# Fitting a nanobody to the helical face of an HPt domain

The surface covered by this nanobody was helical, with a patch of leucine, isoleucine, methionine and alanine side chains set among charged and polar residues. It belonged to an HPt domain-containing protein from unclassified Acidobacteriota.

Target sequence, possibly one domain of the protein: MAKNFIDLEELLERTENDRELMRDLLTIFKEEFPQRHQALREAVKSVNATQVVMEAHALKGMLSNLAAVEAATAVGELERLGRKNETSKFLESLSRFEAIAKELSRQVEACMAEVSG

Starting nanobody: QLQLVESGGGLVQAGGSLRLSCTASGFTLLMGWFRQGPGKEREFVASINLSSGSTYYADSVKGRFTISRDNAKNTLYLQMNSLKSEDTAVYYCATSYGFDPRTVPPRDYYYWGKGTRVTVSS

Folding the sequences together gives this model.
């Protein structure tokens, strides 16, 4: 529990202390991440490198905007693997990302409870 | 699923006006208009943060085009005035998971409509 996957200081800086914007970014994660995650999983299972690049790139953007740097880096590794067609490493890389994303999701829920009324 | 549908394209004389619409079916903060002219790369036109209303325009359209939104109808508009022949293009609505209207590169937009054609005749 000691590791925070959302850099709140960075998020405040990026949003210029706009709490409504912060809430909206967290809402994007809550509402869009499940679909993008499932699409990434399907691309990995079908060994579709082009689709892995597309889905990982979108997730990297979502997570970077939320100042979730470690999660963004982890899924960015999948993007890199897809671009290099190193498909044998997809499952291991996905597993590392999913472990981080699981804890990040828990932390997002906590943040949303604090930010919204 | 986030889905985008553009409408409002057509044939218009130079100096005329046209209003494009884009409806979105999901939650998003940053929307933009892009265009692709014959034989050209897709280029940024304008963007808006749907929460703050903050906007950004490509220099080539600044002062002539206005981006706006109707959040109640989940609809994005592009009002195009003083149209020129170089504005002829397929216009695309797009969304990103970001919030900064200065997000210009097409690769930072993850969902795209099918486009609507605008032809400006002299």
């Amino acid at each position: 529990m000691a590791k925070n996957f959302i850099d709140l200081e960075e998020l405040l800086e990026r949003t210029e202390n706009d709490r409504e914007l912060m809430r909206d970014l967290l809402t994007i994660f809550k509402e869009e991440f499940p679909q993008r995650h499932q699409a990434l999983r399907e691309a990995v299972k079908s060994v579709n490198a082009t689709q892995v690049v597309m889905e990982a790139h979108a997730l990297k953007g979502m997570l970077s905007n939320l100042a979730a740097v470690e999660a963004a880096t982890a899924v960015g590794e999948l993007e890199r693997l897809g671009r290099k067609n190193e498909t044998s490493k997809f499952l291991e890389s996905l597993s590392r990302f999913e472990a981080i994303a699981k804890e990040l999701s828990r932390q997002v829920e906590a943040c949303m409870a604090e930010v919204s009324g | 699923q986030l889905q985008l549908v553009e409408s409002g394209g057509g044939l218009v004389q130079a100096g005329g006006s046209l209003r494009l619409s884009c409806t979105a079916s999901g939650f998003t903060l940053l929307m933009g208009w892009f265009r692709q002219g014959p034989g050209k790369e897709r280029e940024f036109v304008a963007s808006i943060n749907l929460s703050s209303g903050s906007t950004y325009y490509a220099d080539s359209v600044k002062g002539r085009f206005t981006i706006s939104r109707d959040n109640a109808k989940n609809t994005l508009y592009l009002q195009m005035n003083s149209l020129k022949s170089e504005d002829t293009a397929v216009y695309y609505c797009a969304t990103s998971y970001g919030f900064d209207p200065r997000t210009v590169p097409p690769r930072d937009y993850y969902y795209w409509g099918k486009g609507t054609r605008v032809t400006v005749s002299s």

All structures and effects on binding were computed, not measured. Each variant carried one nanobody mutation and was compared with the parent sequence, the best design up to that point. Numbering runs sequentially along each chain and follows no antibody scheme.

## The far end of CDR3

Y110H altered a tyrosine in the nanobody's third binding loop, CDR3, that lay against target His57 and Ala58. The variant ranked level with the parent sequence, which was retained. Histidine kept only the Ala58 contact, while binder Phe27 shifted from target Thr27 and Ile28 to Glu31. A smaller ring apparently sufficed here.

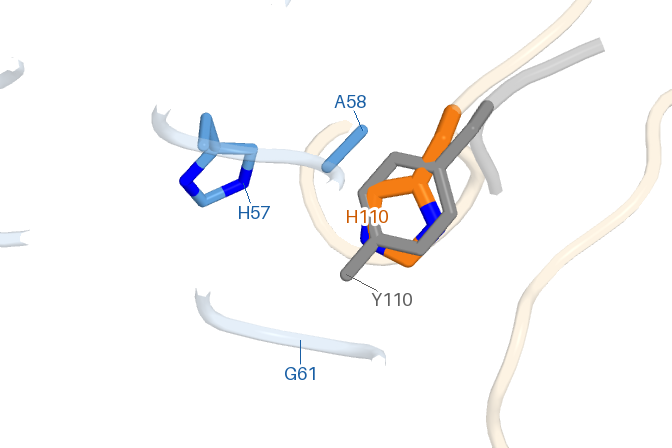
Y110H beside target His57, Ala58 and Gly61, with the old side chain gray, the new one orange and target residues blue. In every panel, a dashed line is a polar contact in that particular model; only those that persist from model to model count as bonds in the text.

Binder Tyr111 rested against target Arg36 and hydrogen-bonded to it. With Y111V, the modelled interface improved, and the mutation was carried forward. Valine hardly reached Arg36, so its own contacts did not explain the gain. Removing the bulky ring may have let neighbouring residues settle around the arginine.

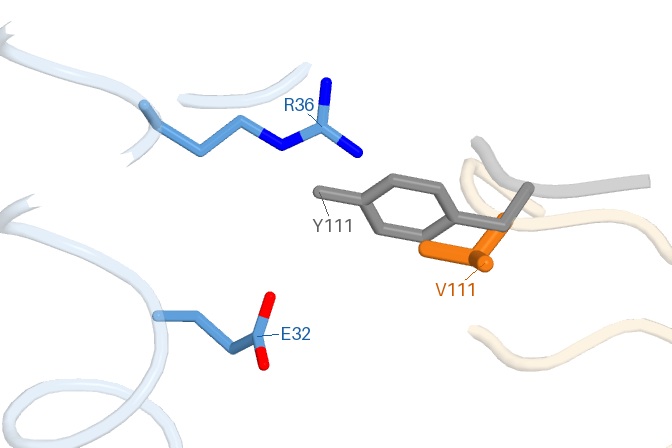
Y111V with target Glu32 and Arg36.

R107E reversed the charge of a side chain that only grazed target His57. Predicted affinity stayed about the same, and arginine was kept. Glutamate made equally little contact, suggesting that charge mattered little at this peripheral position.

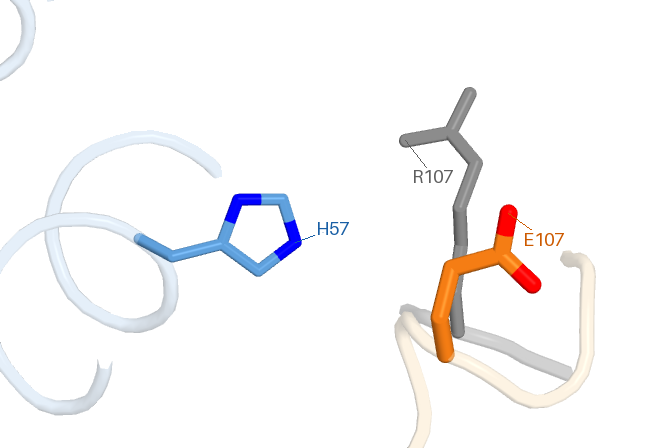
R107E near target His57.

## The start of CDR3 and the hydrophobic patch

F99K replaced a ring that contacted target Arg14, Leu21 and Leu25. The variant scored on a par with the parent sequence and was not adopted. Lysine lay along target Thr15 and Leu21 and hydrogen-bonded to the Arg14 backbone. Binder Leu29 gained contact with target Leu25, while binder Asp108 lost its hydrogen bond to target His57. Lysine's long hydrocarbon stem and new bond plausibly offset the losses.

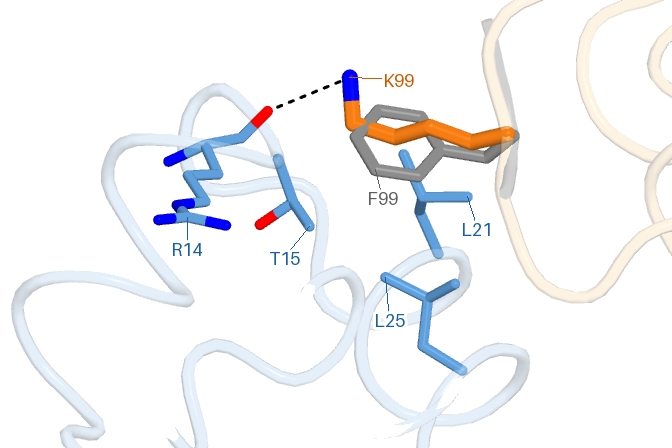
F99K among target Arg14, Thr15, Leu21 and Leu25.

G98Y put a large ring on a glycine that scarcely met target Asn65. This variant ranked worse. The tyrosine reached target Gly61 and Asn65, and binder Gln1, Leu29 and Phe99 also gained contacts. These additions may have come at a cost to loop shape, since glycine permits backbone conformations that strain other residues.

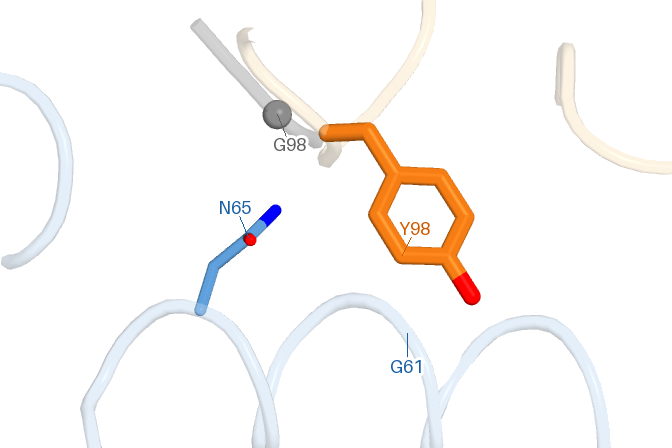
G98Y with target Gly61 and Asn65.

G98L placed a branched aliphatic side chain at the same lightly contacting position. Predicted affinity fell sharply. Leucine also met target Gly61 and Asn65, and binder Phe99 gained contact with that asparagine. Together, the two variants suggested that the loop needed glycine's small size or flexibility more than extra contact.

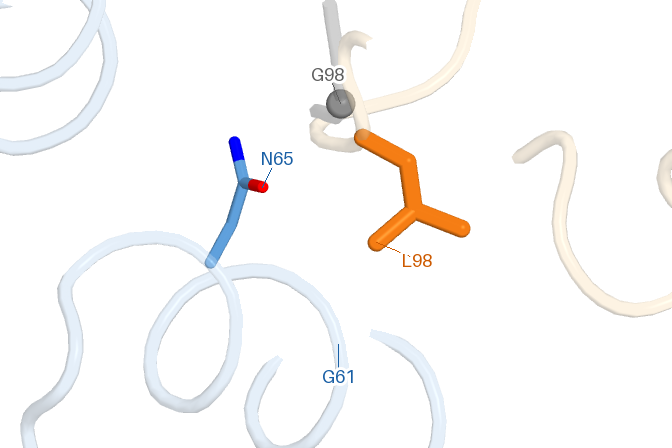
G98L with target Gly61 and Asn65.

Binder Tyr97 nestled among target Ile28, Glu32, Ala58 and Met62 and hydrogen-bonded to Arg36. The Y97R variant scored far below the parent sequence. No reliable binding arrangement emerged, so new contacts could not be assigned. Losing the ring and bringing a positive charge near target Arg36 were both possible causes.

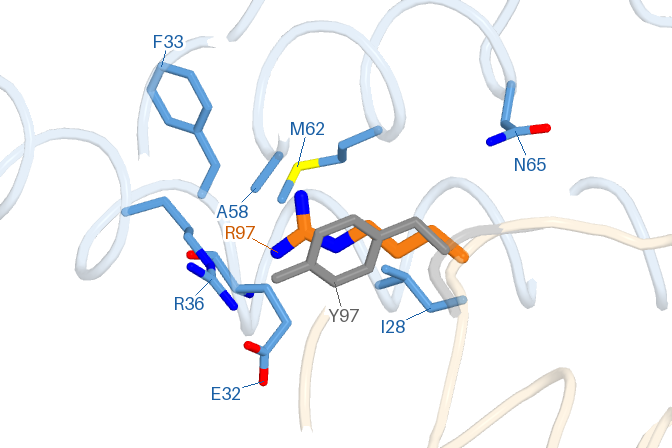
Y97R laid onto the earlier design's pose, with target residues including Ile28, Glu32, Arg36 and Met62.

Y97W offered the same site a larger aromatic group without the hydroxyl. It was predicted to diminish binding greatly, and the nanobody's placement was again uncertain. Aromatic character alone seemed insufficient, perhaps because the indole was too bulky or could not reproduce tyrosine's hydrogen bonding.

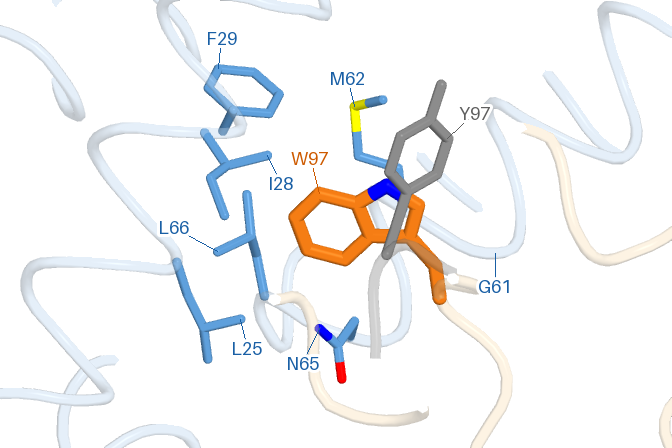
Y97W with target residues including Leu25, Ile28, Met62 and Asn65.

Y97L exchanged that tyrosine for a smaller, purely hydrophobic residue. The variant ranked far worse and could not be placed on the target with confidence. Taken together, these replacements implied that the site favored tyrosine's combination of a flat ring and a polar tip.

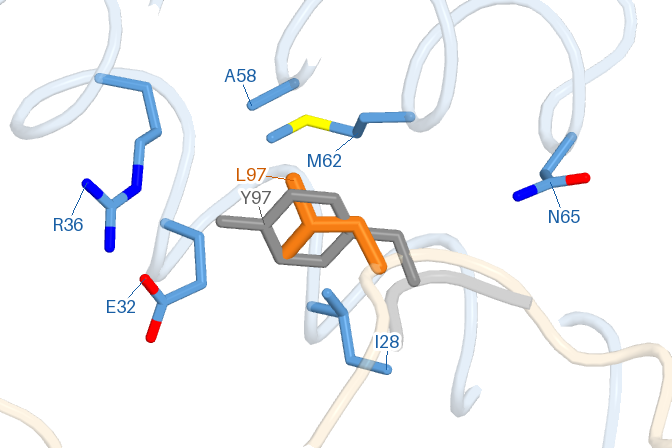
Y97L with target residues including Ile28, Arg36, Ala58 and Met62.

## The flanking contacts of CDR3 and CDR2

In the parent sequence, binder Tyr110 leaned on target His57 and Ala58, and its backbone hydrogen-bonded to target Arg36. With Y110N, the modelled interface deteriorated. Asparagine preserved the backbone bond but lost the side-chain packing. Since histidine had been tolerated, the missing ring was the likely cause.

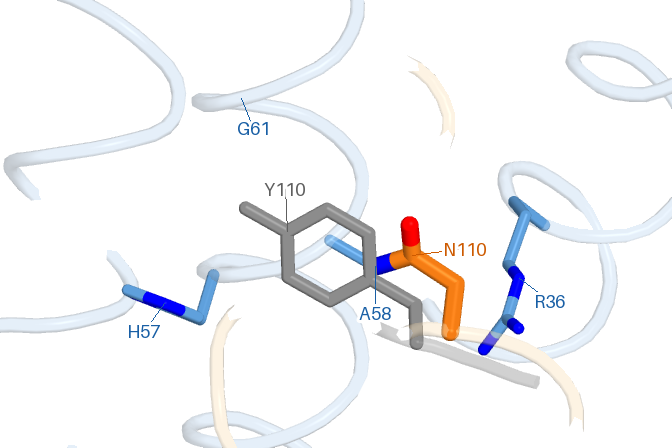
Y110N with target Arg36, His57, Ala58 and Gly61.

L50R changed a CDR2 leucine that had no persistent contact with the target. Predicted affinity rose, and Y111V/L50R became the parent sequence. Arginine formed no lasting contact either. Longer-range attraction to acidic target residues, or removal of an exposed hydrophobic group, might have contributed, but the contacts established neither.

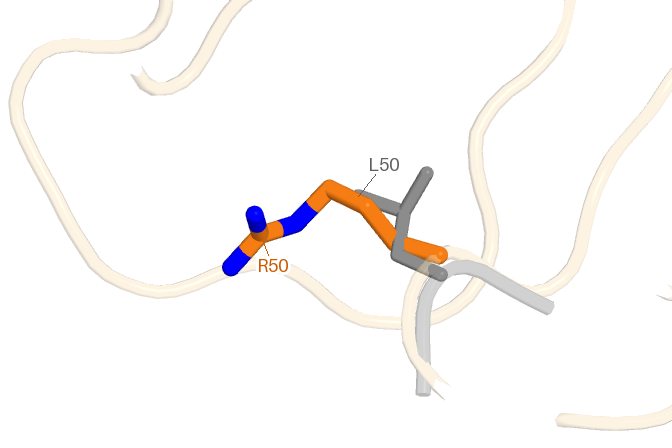
L50R, with no target residue close enough to be drawn.

The adjacent binder residue, Ser51, hydrogen-bonded to target Asp24. S51R left the ranking essentially unchanged and was not kept. Arginine lay against target Glu20 and Asp24 and formed salt bridges with them, while binder Tyr97 gained a backbone hydrogen bond to target Asn65. The cost of desolvating the charges and ordering a long side chain may have cancelled the benefit.

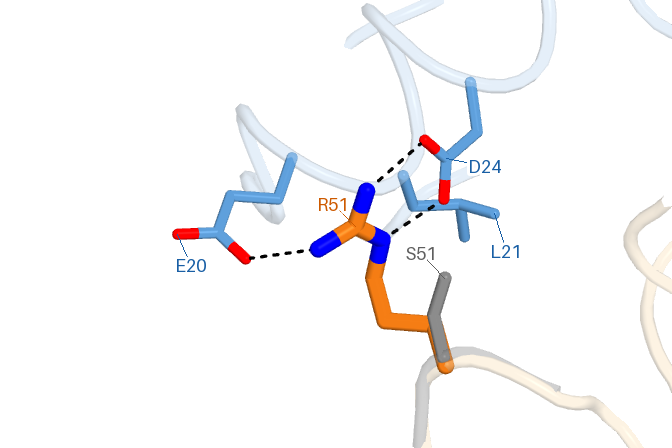
S51R with target Glu20, Leu21 and Asp24.

F99Y added a hydroxyl to the ring that, in this parent sequence, covered target Leu21 and Leu25. The variant scored about the same, so phenylalanine stayed. Tyrosine covered the same leucines, and the backbone bond from binder Tyr97 to target Asn65 appeared again. The shared ring probably did the useful work.

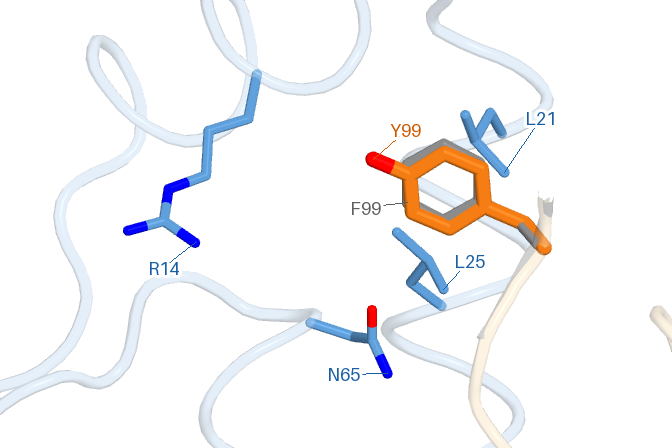
F99Y with target Arg14, Leu21, Leu25 and Asn65.

Y110F removed the hydroxyl from the ring beside target His57 and Ala58. Predicted binding held steady, and the parent sequence was retained. Phenylalanine preserved that packing and the backbone bond to target Arg36, and binder Tyr97 again bonded to target Asn65. The hydroxyl at position 110 appeared dispensable.

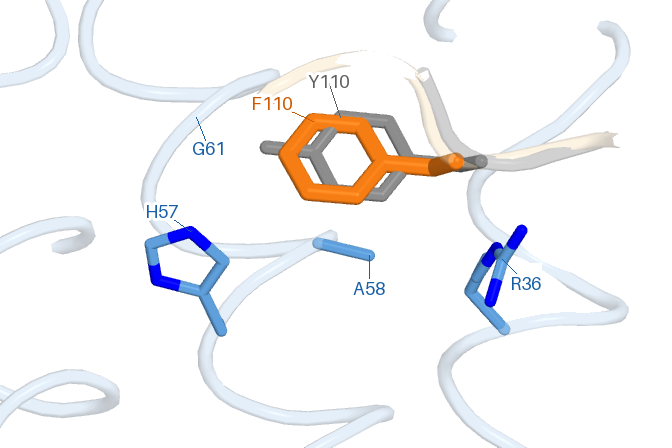
Y110F with target Arg36, His57, Ala58 and Gly61.

## CDR1 and the surrounding loops

L29F enlarged a CDR1 side chain that sat against target Asp24 and Ile28. The modelled interface deteriorated severely. Phenylalanine additionally reached target Leu21 and Leu25, and binder Arg107 met target His57. However, binder Phe27 lost contact with target Thr27, and binder Tyr97 lost a hydrogen bond to target Glu32. The added bulk probably disturbed the fit of its neighbours.

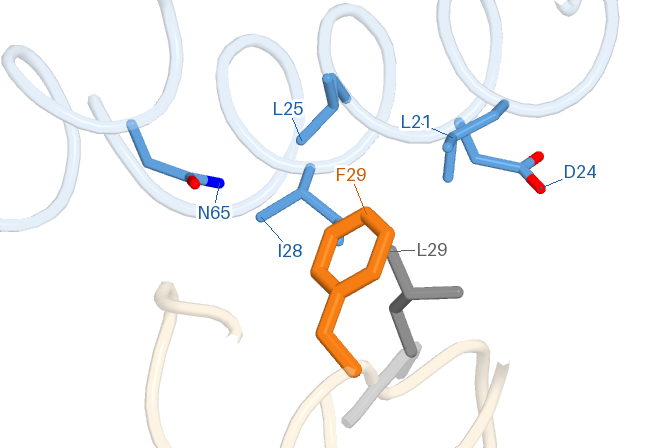
L29F among target Leu21, Asp24, Leu25, Ile28 and Asn65.

G53S gave a small polar side chain to a CDR2 glycine with no consistent target contact. The mutation was predicted to boost binding and joined the parent sequence. Serine made no steady contact itself, but binder Leu29 gained contact with target Leu25, as did binder Phe99 with target Asn65. An indirect effect, such as steadying the loop, seemed plausible.

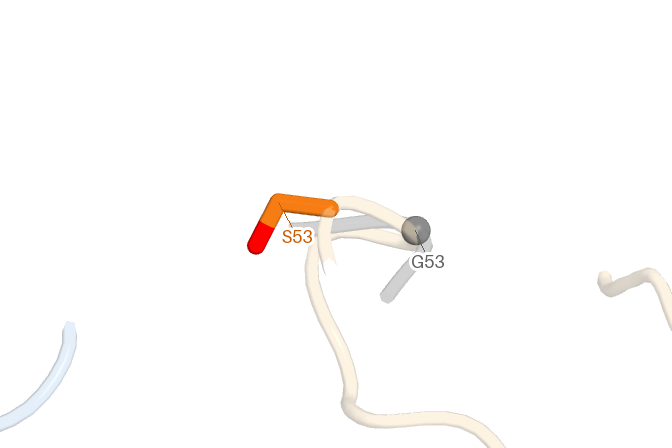
G53S, with no target residue near enough to be shown.

Y110F was then made in the Y111V/L50R/G53S background, where the tyrosine still touched target His57 and Ala58. It ranked alongside the parent sequence and was not adopted. Phenylalanine held the same contacts, binder Leu2 met target Glu32, and binder Tyr97 gained its backbone bond to target Asn65. Once more, the ring seemed to matter more than the hydroxyl.

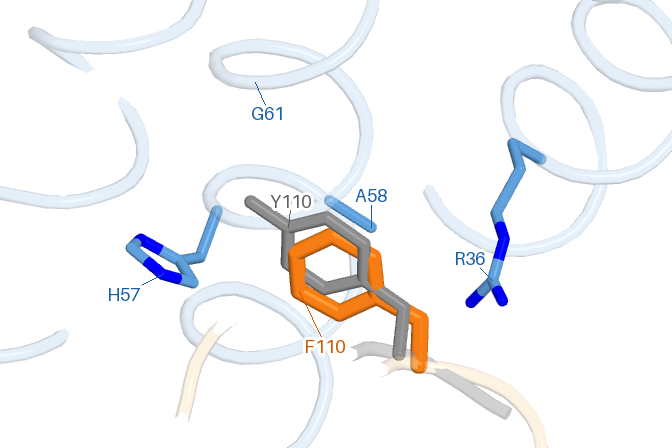
Y110F beside target Arg36, His57, Ala58 and Gly61.

F27Q substituted a flexible amide for a CDR1 ring spanning target Asp24, Thr27 and Ile28. Predicted affinity fell steeply. Glutamine retained only Ile28, and binder Leu29, Tyr97 and Phe99 lost contact with target Asp24, Ala58 and Leu21, respectively. A new salt bridge between binder Arg50 and target Asp24 did not compensate. The spread of these losses suggested that the ring helped seat both CDR1 and CDR3.

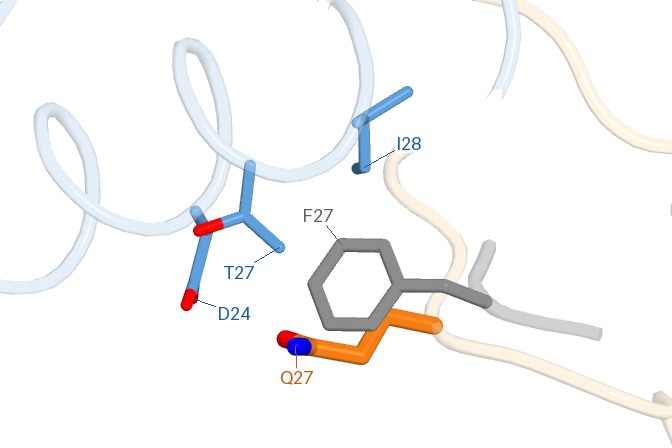
F27Q with target Asp24, Thr27 and Ile28.

F99V shortened the CDR3 side chain that now contacted target Arg14, Leu21, Leu25 and Asn65. The variant scored below the parent sequence. Valine reached only Leu21, and binder Leu29 lost target Leu25, although binder Leu2 and Tyr97 gained contacts. Because lysine and tyrosine had been tolerated, insufficient reach was a likelier explanation than loss of aromaticity.

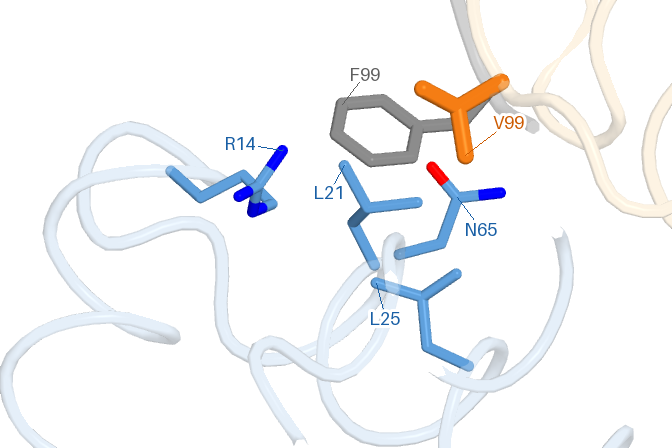
F99V with target Arg14, Leu21, Leu25 and Asn65.

## The interface as a whole

The best design carried Y111V/L50R/G53S. It ranked far better than the starting nanobody, and its interface was predicted with confidence.

Final sequence: QLQLVESGGGLVQAGGSLRLSCTASGFTLLMGWFRQGPGKEREFVASINRSSSSTYYADSVKGRFTISRDNAKNTLYLQMNSLKSEDTAVYYCATSYGFDPRTVPPRDYYVWGKGTRVTVSS

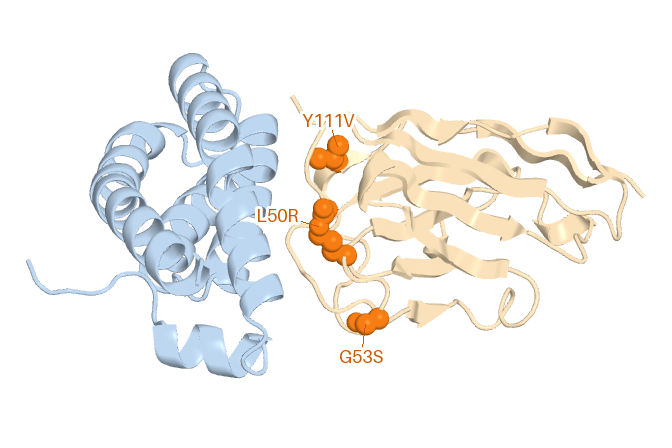
The final complex, with the target pale blue, the nanobody pale orange and the side chains changed by Y111V/L50R/G53S as orange spheres.

The predictions favored a binder built around Tyr97, whose ring lay among target Ile28, Glu32, Ala58 and Met62 and which hydrogen-bonded to Glu32 and Arg36. In CDR1, they favored Phe27 and the moderately sized Leu29 over the target helix running from Asp24 to Ile28. Binder position 99 called for a side chain with reach, aromatic or otherwise, near target Leu21, and position 110 for a ring against target Ala58. Hydrogen bonds from binder Gln1 and Asp108 to target Gln35 and His57, respectively, completed the interface.

The predicted gains came from residues with little or no direct contact: valine at binder position 111, arginine at 50 and serine at 53. The changes to avoid, by these predictions, were replacing Tyr97, adding bulk at Gly98 or Leu29, trading the rings at 27 or 110 for amides, and shortening position 99.